# Designing a minibinder against a YCII-related domain-containing protein

The target is a YCII-related domain-containing protein from Agaricomycetes.

Target sequence, possibly a single domain: MSSQPSSAPARQKFIVYAPDMSDEGAFQRRLSVRQSHLDNATIQAGNGVVKLGGAMLTPESIVPGAEKKMVGSVFVCEAESLEAVRNLMENDVYYTNGVWDKEKLVILPLVLAIANLPAPA

Starting binder sequence: SERERRLQAGQEFFEREVRRVIREEGPTPAEKAALVQRAYKEALEAARTEEEKAELAYRLYRFADRALQEAGQEEVLERAFFL

Predicted complex (target, then binder):
Amino acid sequence: MSSQPSSAPARQKFIVYAPDMSDEGAFQRRLSVRQSHLDNATIQAGNGVVKLGGAMLTPESIVPGAEKKMVGSVFVCEAESLEAVRNLMENDVYYTNGVWDKEKLVILPLVLAIANLPAPA
Amino acid sequence: SERERRLQAGQEFFEREVRRVIREEGPTPAEKAALVQRAYKEALEAARTEEEKAELAYRLYRFADRALQEAGQEEVLERAFFL
Repeated sequence: MSSQPSSAPARQKFIVYAPDMSDEGAFQRRLSVRQSHLDNATIQAGNGVVKLGGAMLTPESIVPGAEKKMVGSVFVCEAESLEAVRNLMENDVYYTNGVWDKEKLVILPLVLAIANLPAPA
Repeated sequence: SERERRLQAGQEFFEREVRRVIREEGPTPAEKAALVQRAYKEALEAARTEEEKAELAYRLYRFADRALQEAGQEEVLERAFFL
């Protein structure tokens, strides 16, 4: 059996800020393709690429009893390059199905100075 | 119409499952969220087009959002839909 561990390239952290499109149909499109997005995000979390992920909500959503409405996604990714993260995002069903606003997508390197956010189980 | 009957059947299935999950006292919020996710996926099989899927998905989410918040189980909603 051939066993050749290769040294992994140095990985860097990146913030992804992905607001949704603002049209009335964007929320429904998000909901309709969510399972495919979740499946991919689960794979990327399992292989160590997605370190943090979640939905952004409208400010009104934090009022008790108010409808919770998702308006975007946020991620912290660990990858070999900015291009690797961009390719991952551009192949996400939220990007390809017009859920995320392609013109507002931000991907930048991140230096993580404080990390005290408890993870949901 | 036949289309509306199909979508309504999926919606009613999901609503029954969410109400059952709400009433169960043993599962953790994470376990409840997994049950809701499974019911959501299964209910969406009633849709045959992208337009139907978008419409049904919205009905399902609106119900889950209201029902889980009214039951004081907001963590289940968040885990089921915001991951």

Every structure and outcome here is a computed prediction, and no binding has been measured.

## Alanine 57 to phenylalanine, aspartate 65 to glutamate, alanine 80 to tyrosine, phenylalanine 82 to tyrosine

Together, these binder substitutions give a large predicted loss. Originally, Ala57 rests against the target's Leu31 and Ser32, and Phe82 against its Ala55, Leu57, Lys68 and Met70. Every new side chain is bigger, so crowding is plausible, but the variant cannot be placed reliably and we cannot single out a culprit. The starting design remains our template, the best design so far.

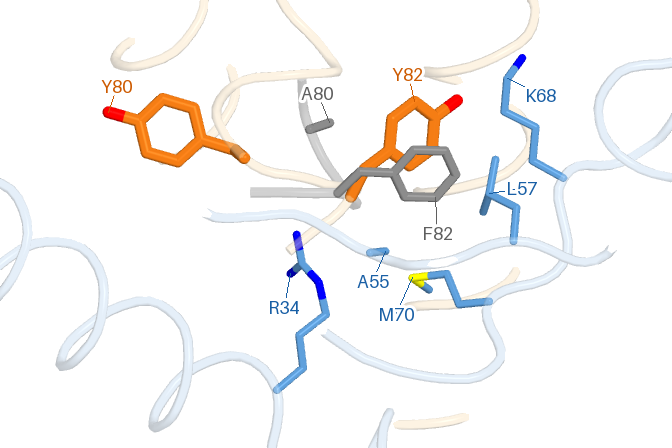
Phenylalanine 82 to tyrosine and alanine 80 to tyrosine, with old side chains gray, new ones orange, and target residues including Arg34, Leu57 and Met70 blue. Each close-up shows one of several predicted models, with close polar atoms joined by dashes; some don't hold up in repeat predictions, and the text doesn't count them.

## Phenylalanine 81 to aspartate

With aspartate here, we get a far poorer predicted binder. Phe81, ending the binder's fourth helix, lies against target Arg34. An acid might seem a natural partner for arginine, yet no dependable complex emerges, suggesting that the ring's broad surface matters more. We keep phenylalanine.

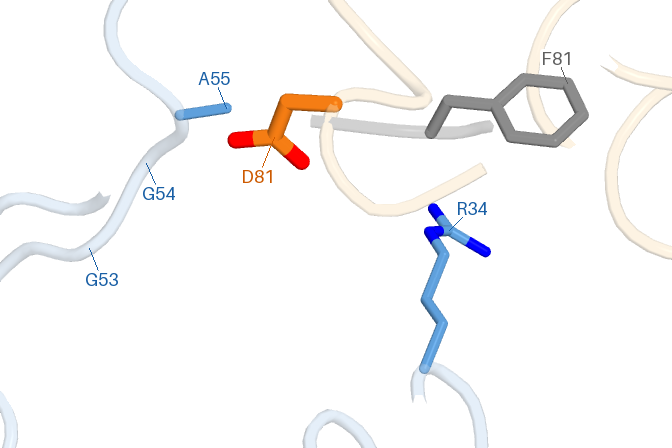
Phenylalanine 81 to aspartate, with target Arg34, Gly53, Gly54 and Ala55.

## Tyrosine 58 to leucine

Leucine at 58 is predicted to be beneficial. From the binder's third helix, it meets the same target residues as tyrosine: Phe27, Gln28 and Leu31. Binder Asp65 also gains contact with target Glu67. A compact, nonpolar side chain may fit this largely hydrophobic patch more comfortably. This variant becomes the template.

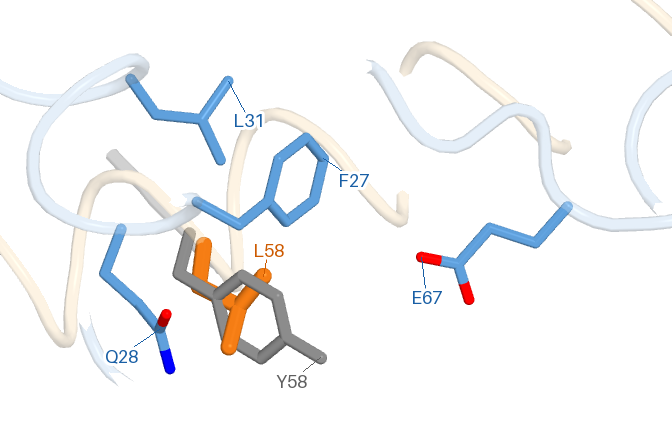
Tyrosine 58 to leucine, with target Phe27, Gln28, Leu31 and Glu67.

## Aspartate 65 to glutamate

With glutamate, the modelled interaction gets much weaker. Asp65, on the third helix, hydrogen-bonds to the backbone of target Lys68. Glutamate loses that bond and puts its negative charge near target Glu67, while binder Tyr61 also lets go of the Lys68 backbone. One extra methylene apparently spoils the geometry, and aspartate stays.

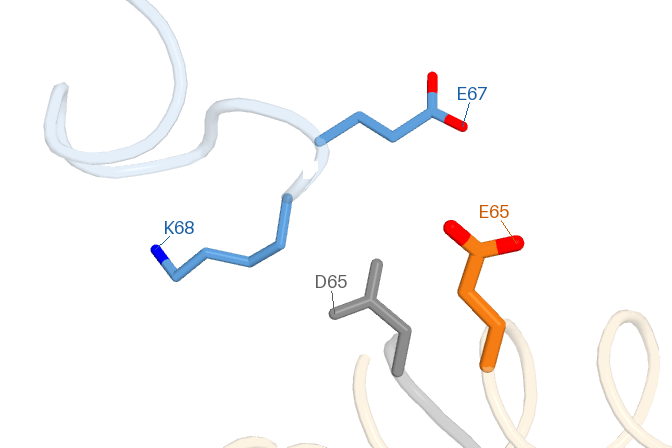
Aspartate 65 to glutamate, with target Glu67 and Lys68.

## Tyrosine 61 to isoleucine, glutamate 75 to tyrosine, phenylalanine 81 to tyrosine, leucine 83 to alanine

This combination is predicted to be very harmful. In the template, Tyr61 touches target Phe27, Leu31 and Met70, and the terminal Leu83 touches target Leu38, Ala41 and Gly53. Shrinking both could cost packing, but without a trustworthy structure the cause remains open. The template is unchanged.

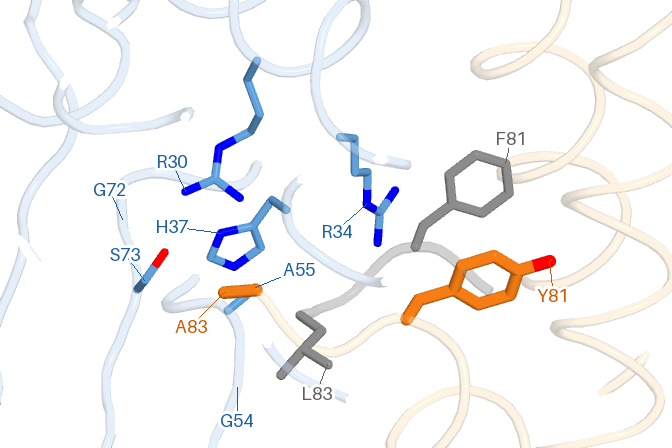
Leucine 83 to alanine and phenylalanine 81 to tyrosine, with target residues including Arg30, Arg34 and His37.

## Tyrosine 61 to glutamate

Glutamate at 61 is predicted to be roughly neutral. This third-helix position gives up its hydrophobic contacts and its bond to the target's Lys68 backbone, forming a salt bridge with target Arg34 instead. The binder shifts, and its Lys41 pairs with target Asp39. The new charge pairs may offset the losses, but the template keeps tyrosine.

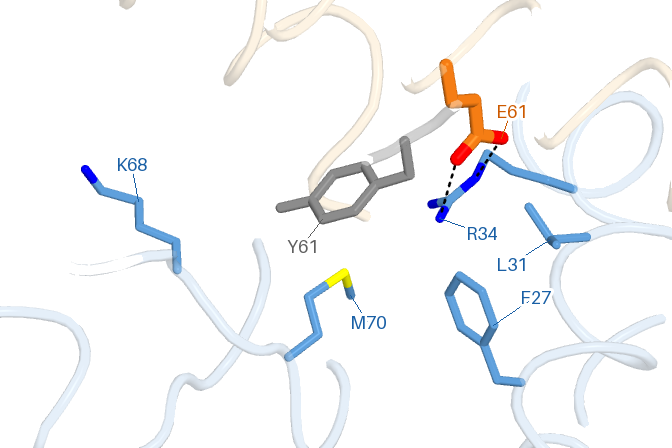
Tyrosine 61 to glutamate, with target Phe27, Leu31, Arg34, Lys68 and Met70.

## Alanine 54 to glutamine

Glutamine at 54 brings a predicted gain. Early in the third helix, alanine only grazes target Gln28 and Ser32. Glutamine settles against both and reaches target Arg29, probably because a longer polar side chain suits this polar surface. Elsewhere, binder Glu75 gains a hydrogen bond to the target's Ala121 backbone. We carry Gln54 forward alongside Leu58.

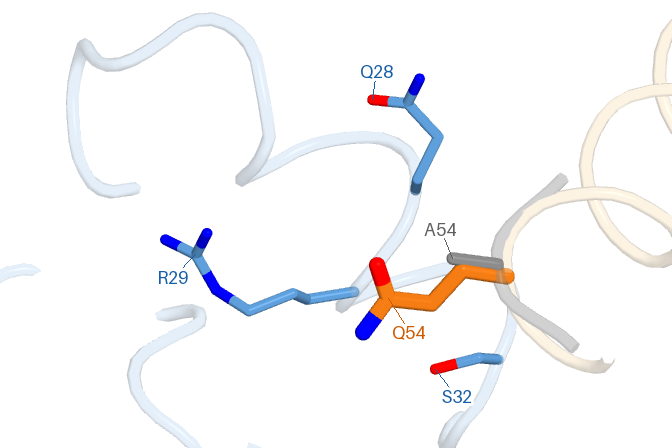
Alanine 54 to glutamine, with target Gln28, Arg29 and Ser32.

## Alanine 80 to valine

Valine leaves the modelled interaction about the same. This fourth-helix residue hydrogen-bonds to target Arg34 through its backbone, and valine preserves that bond, which may explain the tolerance. The template retains alanine.

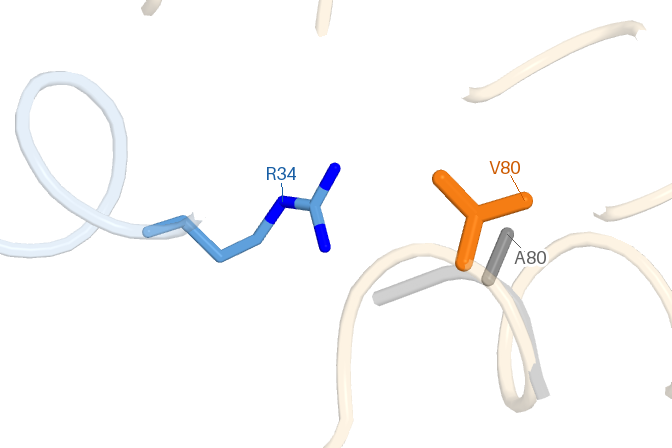
Alanine 80 to valine, with target Arg34.

## Glutamine 69 to arginine

The arginine variant is a poorer predicted binder. Gln69, late in the third helix, bonds to the target's Ala66 backbone and leans on its Lys68. Arginine bonds to the backbones of target Gly65 and Ala66 but leaves Lys68, and binder Asp65 now sits near the like charge of target Glu67. Those costs may outweigh the added bond. Glutamine stays.

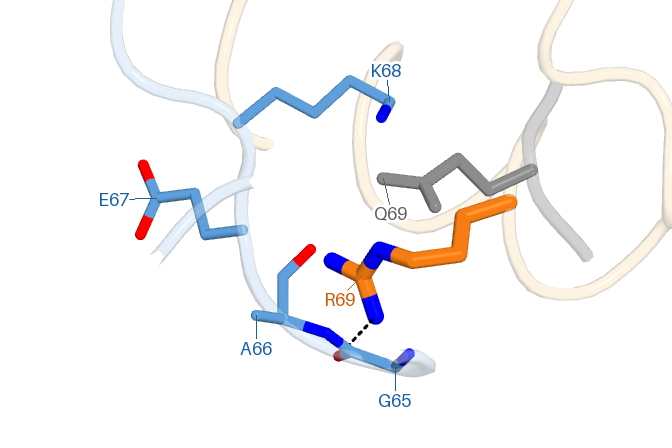
Glutamine 69 to arginine, with target Gly65 through Lys68.

## Tyrosine 40 to tryptophan

Tryptophan is predicted to be harmless, with no clear benefit. From the second helix, Tyr40 touches target Arg34 and hydrogen-bonds to the target's Leu31 backbone. Tryptophan loses the bond but lies against both residues, so its larger ring perhaps compensates. We keep tyrosine.

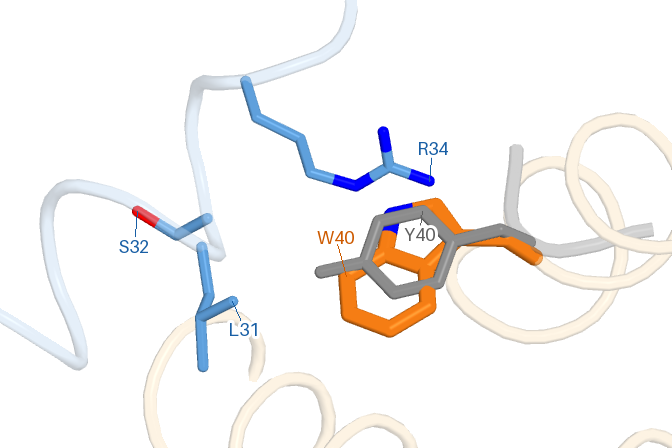
Tyrosine 40 to tryptophan, with target Leu31, Ser32 and Arg34.

## Aspartate 65 to glutamate, with Gln54 present

On this template, glutamate is predicted to be deleterious. It touches target Glu67, acid beside acid, and binder positions 65 and 61 both lose their bonds to the target's Lys68 backbone. The repetition supports the idea that the shorter side chain fits this loop, and Asp65 remains.

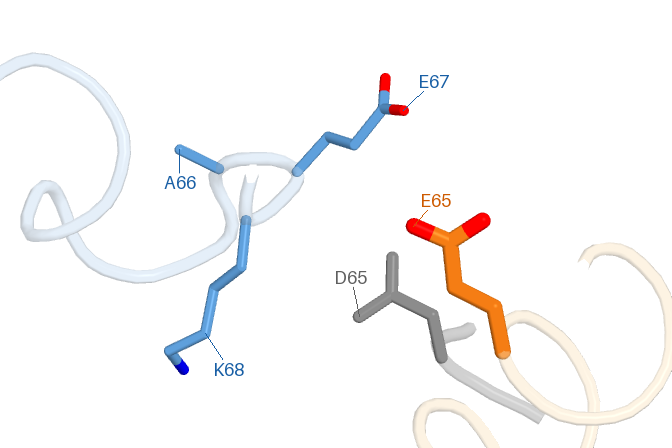
Aspartate 65 to glutamate, with target Ala66, Glu67 and Lys68.

## Tyrosine 40 to methionine, lysine 53 to serine, phenylalanine 81 to aspartate, leucine 83 to glutamine

A large predicted loss follows these substitutions, and the binder's position becomes uncertain. They replace Tyr40 and Lys53, which bond to the target backbone at Leu31 and Ser32, and make two hydrophobic residues polar. Asp81 is very damaging alone in an earlier template and might suffice here, though the others could contribute. We adopt none.

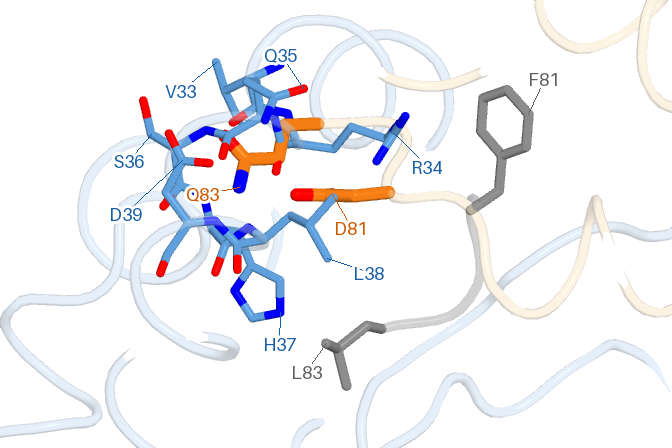
Leucine 83 to glutamine and phenylalanine 81 to aspartate, overlaid on the template's pose, with target Val33 through Asp39.

## Alanine 34 to arginine, glutamine 37 to methionine, glutamate 50 to proline, leucine 83 to valine

With this set, the modelled interaction gets stronger. Binder positions 34 and 50 have no consistent target contact before or after, and Met37 only brushes target Arg34 and Leu38, where glutamine rests on Leu38. The clearest change is at the binder's terminus. The Leu83 backbone bonds to target His37, whereas the Val83 backbone bonds to target Arg30 and Tyr94, and valine lies against target Arg34 and Leu38.

The smaller residue may seat the terminus better, but no variant isolates its contribution. All four substitutions enter the template.

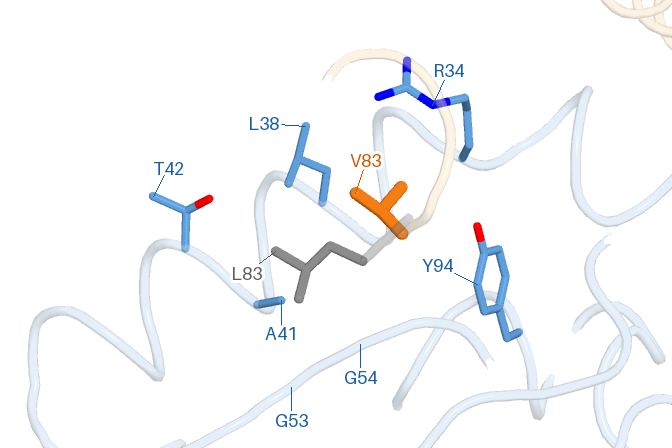
Leucine 83 to valine, with target residues including Arg34, Leu38 and Tyr94.

## Glutamine 69 to arginine, with Val83 present

Arginine is again predicted to be harmful. This time it merely skims the target loop, giving up glutamine's bond to the Ala66 backbone. Binder Tyr61 and Asp65 lose their bonds to target Lys68, and binder Arg62 its salt bridge with target Glu67. A new bridge from binder Glu78 to Lys68 apparently cannot compensate, so Gln69 stays.

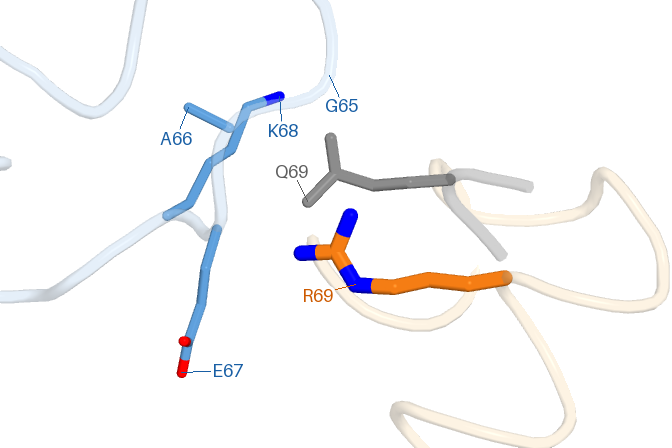
Glutamine 69 to arginine, with target Gly65, Ala66, Glu67 and Lys68.

## Glutamine 54 to asparagine, alanine 57 to valine, tyrosine 61 to tryptophan, phenylalanine 82 to tyrosine

This variant is a far poorer predicted binder, with no convincing placement on the target. It shortens the reach toward target Arg29, enlarges two residues facing target Leu31, and adds a hydroxyl to the ring beside target Leu57 and Met70. Any of these chemically modest changes could matter, and we keep none.

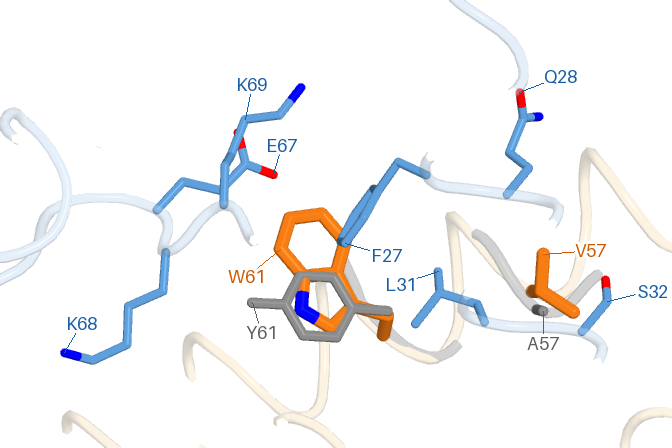
Tyrosine 61 to tryptophan and alanine 57 to valine, with target residues including Phe27, Leu31 and Lys68.

## Glutamine 54 to tyrosine

Tyrosine at 54 gives a predicted loss. It meets target Gln28, Arg29 and Ser32 just as glutamine does, so local contacts do not explain the result. Farther away, binder Tyr40 and Val83 leave target Arg34, and Val83 loses its bond to target Arg30, hinting that the ring disturbs the overall fit. Glutamine remains.

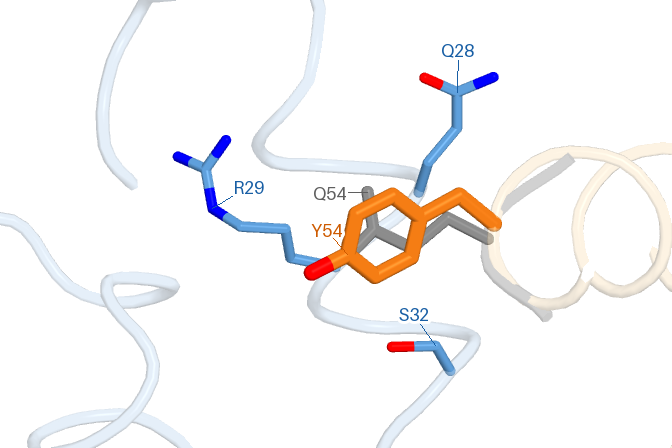
Glutamine 54 to tyrosine, with target Gln28, Arg29 and Ser32.

## Leucine 58 to glycine

Glycine is predicted to be strongly deleterious. Leucine covers target Phe27 and Gln28, while glycine hardly reaches Gln28, and binder Lys53 loses its bond to target Ser32. Removing the side chain probably sacrifices hydrophobic burial and may also loosen the helix. The template keeps leucine.

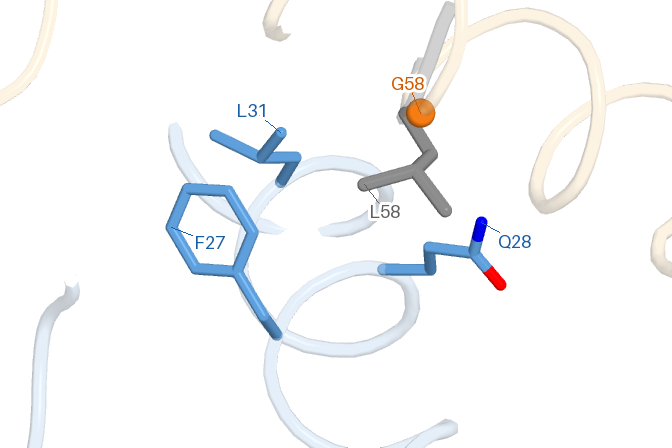
Leucine 58 to glycine, with target Phe27, Gln28 and Leu31.

## Glutamine 54 to tyrosine, tyrosine 61 to lysine, glutamine 69 to threonine, valine 83 to glutamate

These substitutions make the modelled interaction much weaker, leaving no reliable arrangement to inspect. Tyr54 is already unfavorable alone, and charges now replace the side chains facing target Phe27, Leu31 and Leu38. Threonine may also fall short of target Ala66. We cannot separate these effects, and the template stands.

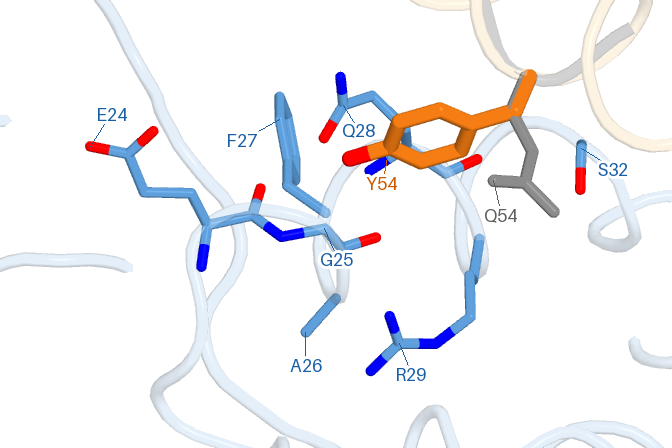
Glutamine 54 to tyrosine, overlaid on the template's pose, with target residues including Gln28, Arg29 and Ser32.

## Arginine 62 to asparagine

Asparagine at 62 produces a large predicted loss. Arg62, on the third helix, forms a salt bridge with target Glu67, whereas the shorter, neutral asparagine finds no lasting partner. Binder Tyr61, Asp65 and Gln69 also lose their bonds to the target backbone, suggesting that the bridge helps hold this loop in place. Arginine stays.

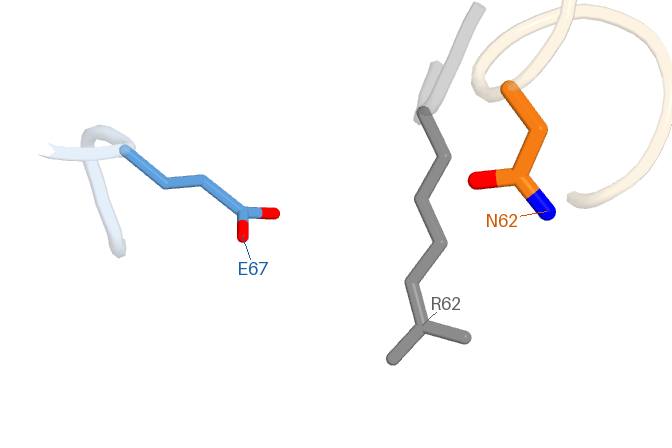
Arginine 62 to asparagine, with target Glu67.

## The resulting design and what the target wants

The best design combines alanine 34 to arginine, glutamine 37 to methionine, glutamate 50 to proline, alanine 54 to glutamine, tyrosine 58 to leucine and leucine 83 to valine. It is a far better predicted binder than the start, with a confidently modelled interface.

Final binder sequence: SERERRLQAGQEFFEREVRRVIREEGPTPAEKARLVMRAYKEALEAARTPEEKQELALRLYRFADRALQEAGQEEVLERAFFV

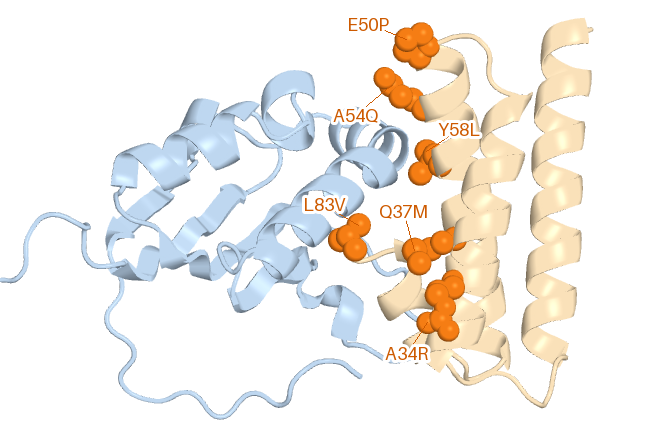
The final complex, with the target pale blue, the binder pale orange, and side chains that differ from the start as orange spheres.

Along the target helix from Phe27 to Ser32, the predictions favor a medium-sized hydrophobic residue at binder position 58 and a flexible polar one at 54. Leucine outperforms tyrosine and glycine at the former, and glutamine outperforms alanine and tyrosine at the latter. Binder Tyr40, Lys53, Ala57 and Tyr61 complete this face, with some latitude: tryptophan is tolerated at 40, and glutamate at 61 in a shifted pose.

At the target loop from Ala66 to Lys68, the predictions favor a long positive side chain at binder position 62, a short aspartate at 65 and glutamine at 69, with binder Glu74 pairing with Lys68. They argue against removing the charge at 62 or lengthening 65 to glutamate or 69 to arginine.

At the binder's tail, they favor keeping Phe81 rather than an acid. Phe82 against target Leu57 and Met70, and a compact hydrophobic residue at 83 against target Leu38, also appear suitable, although those two positions change only in combination with others.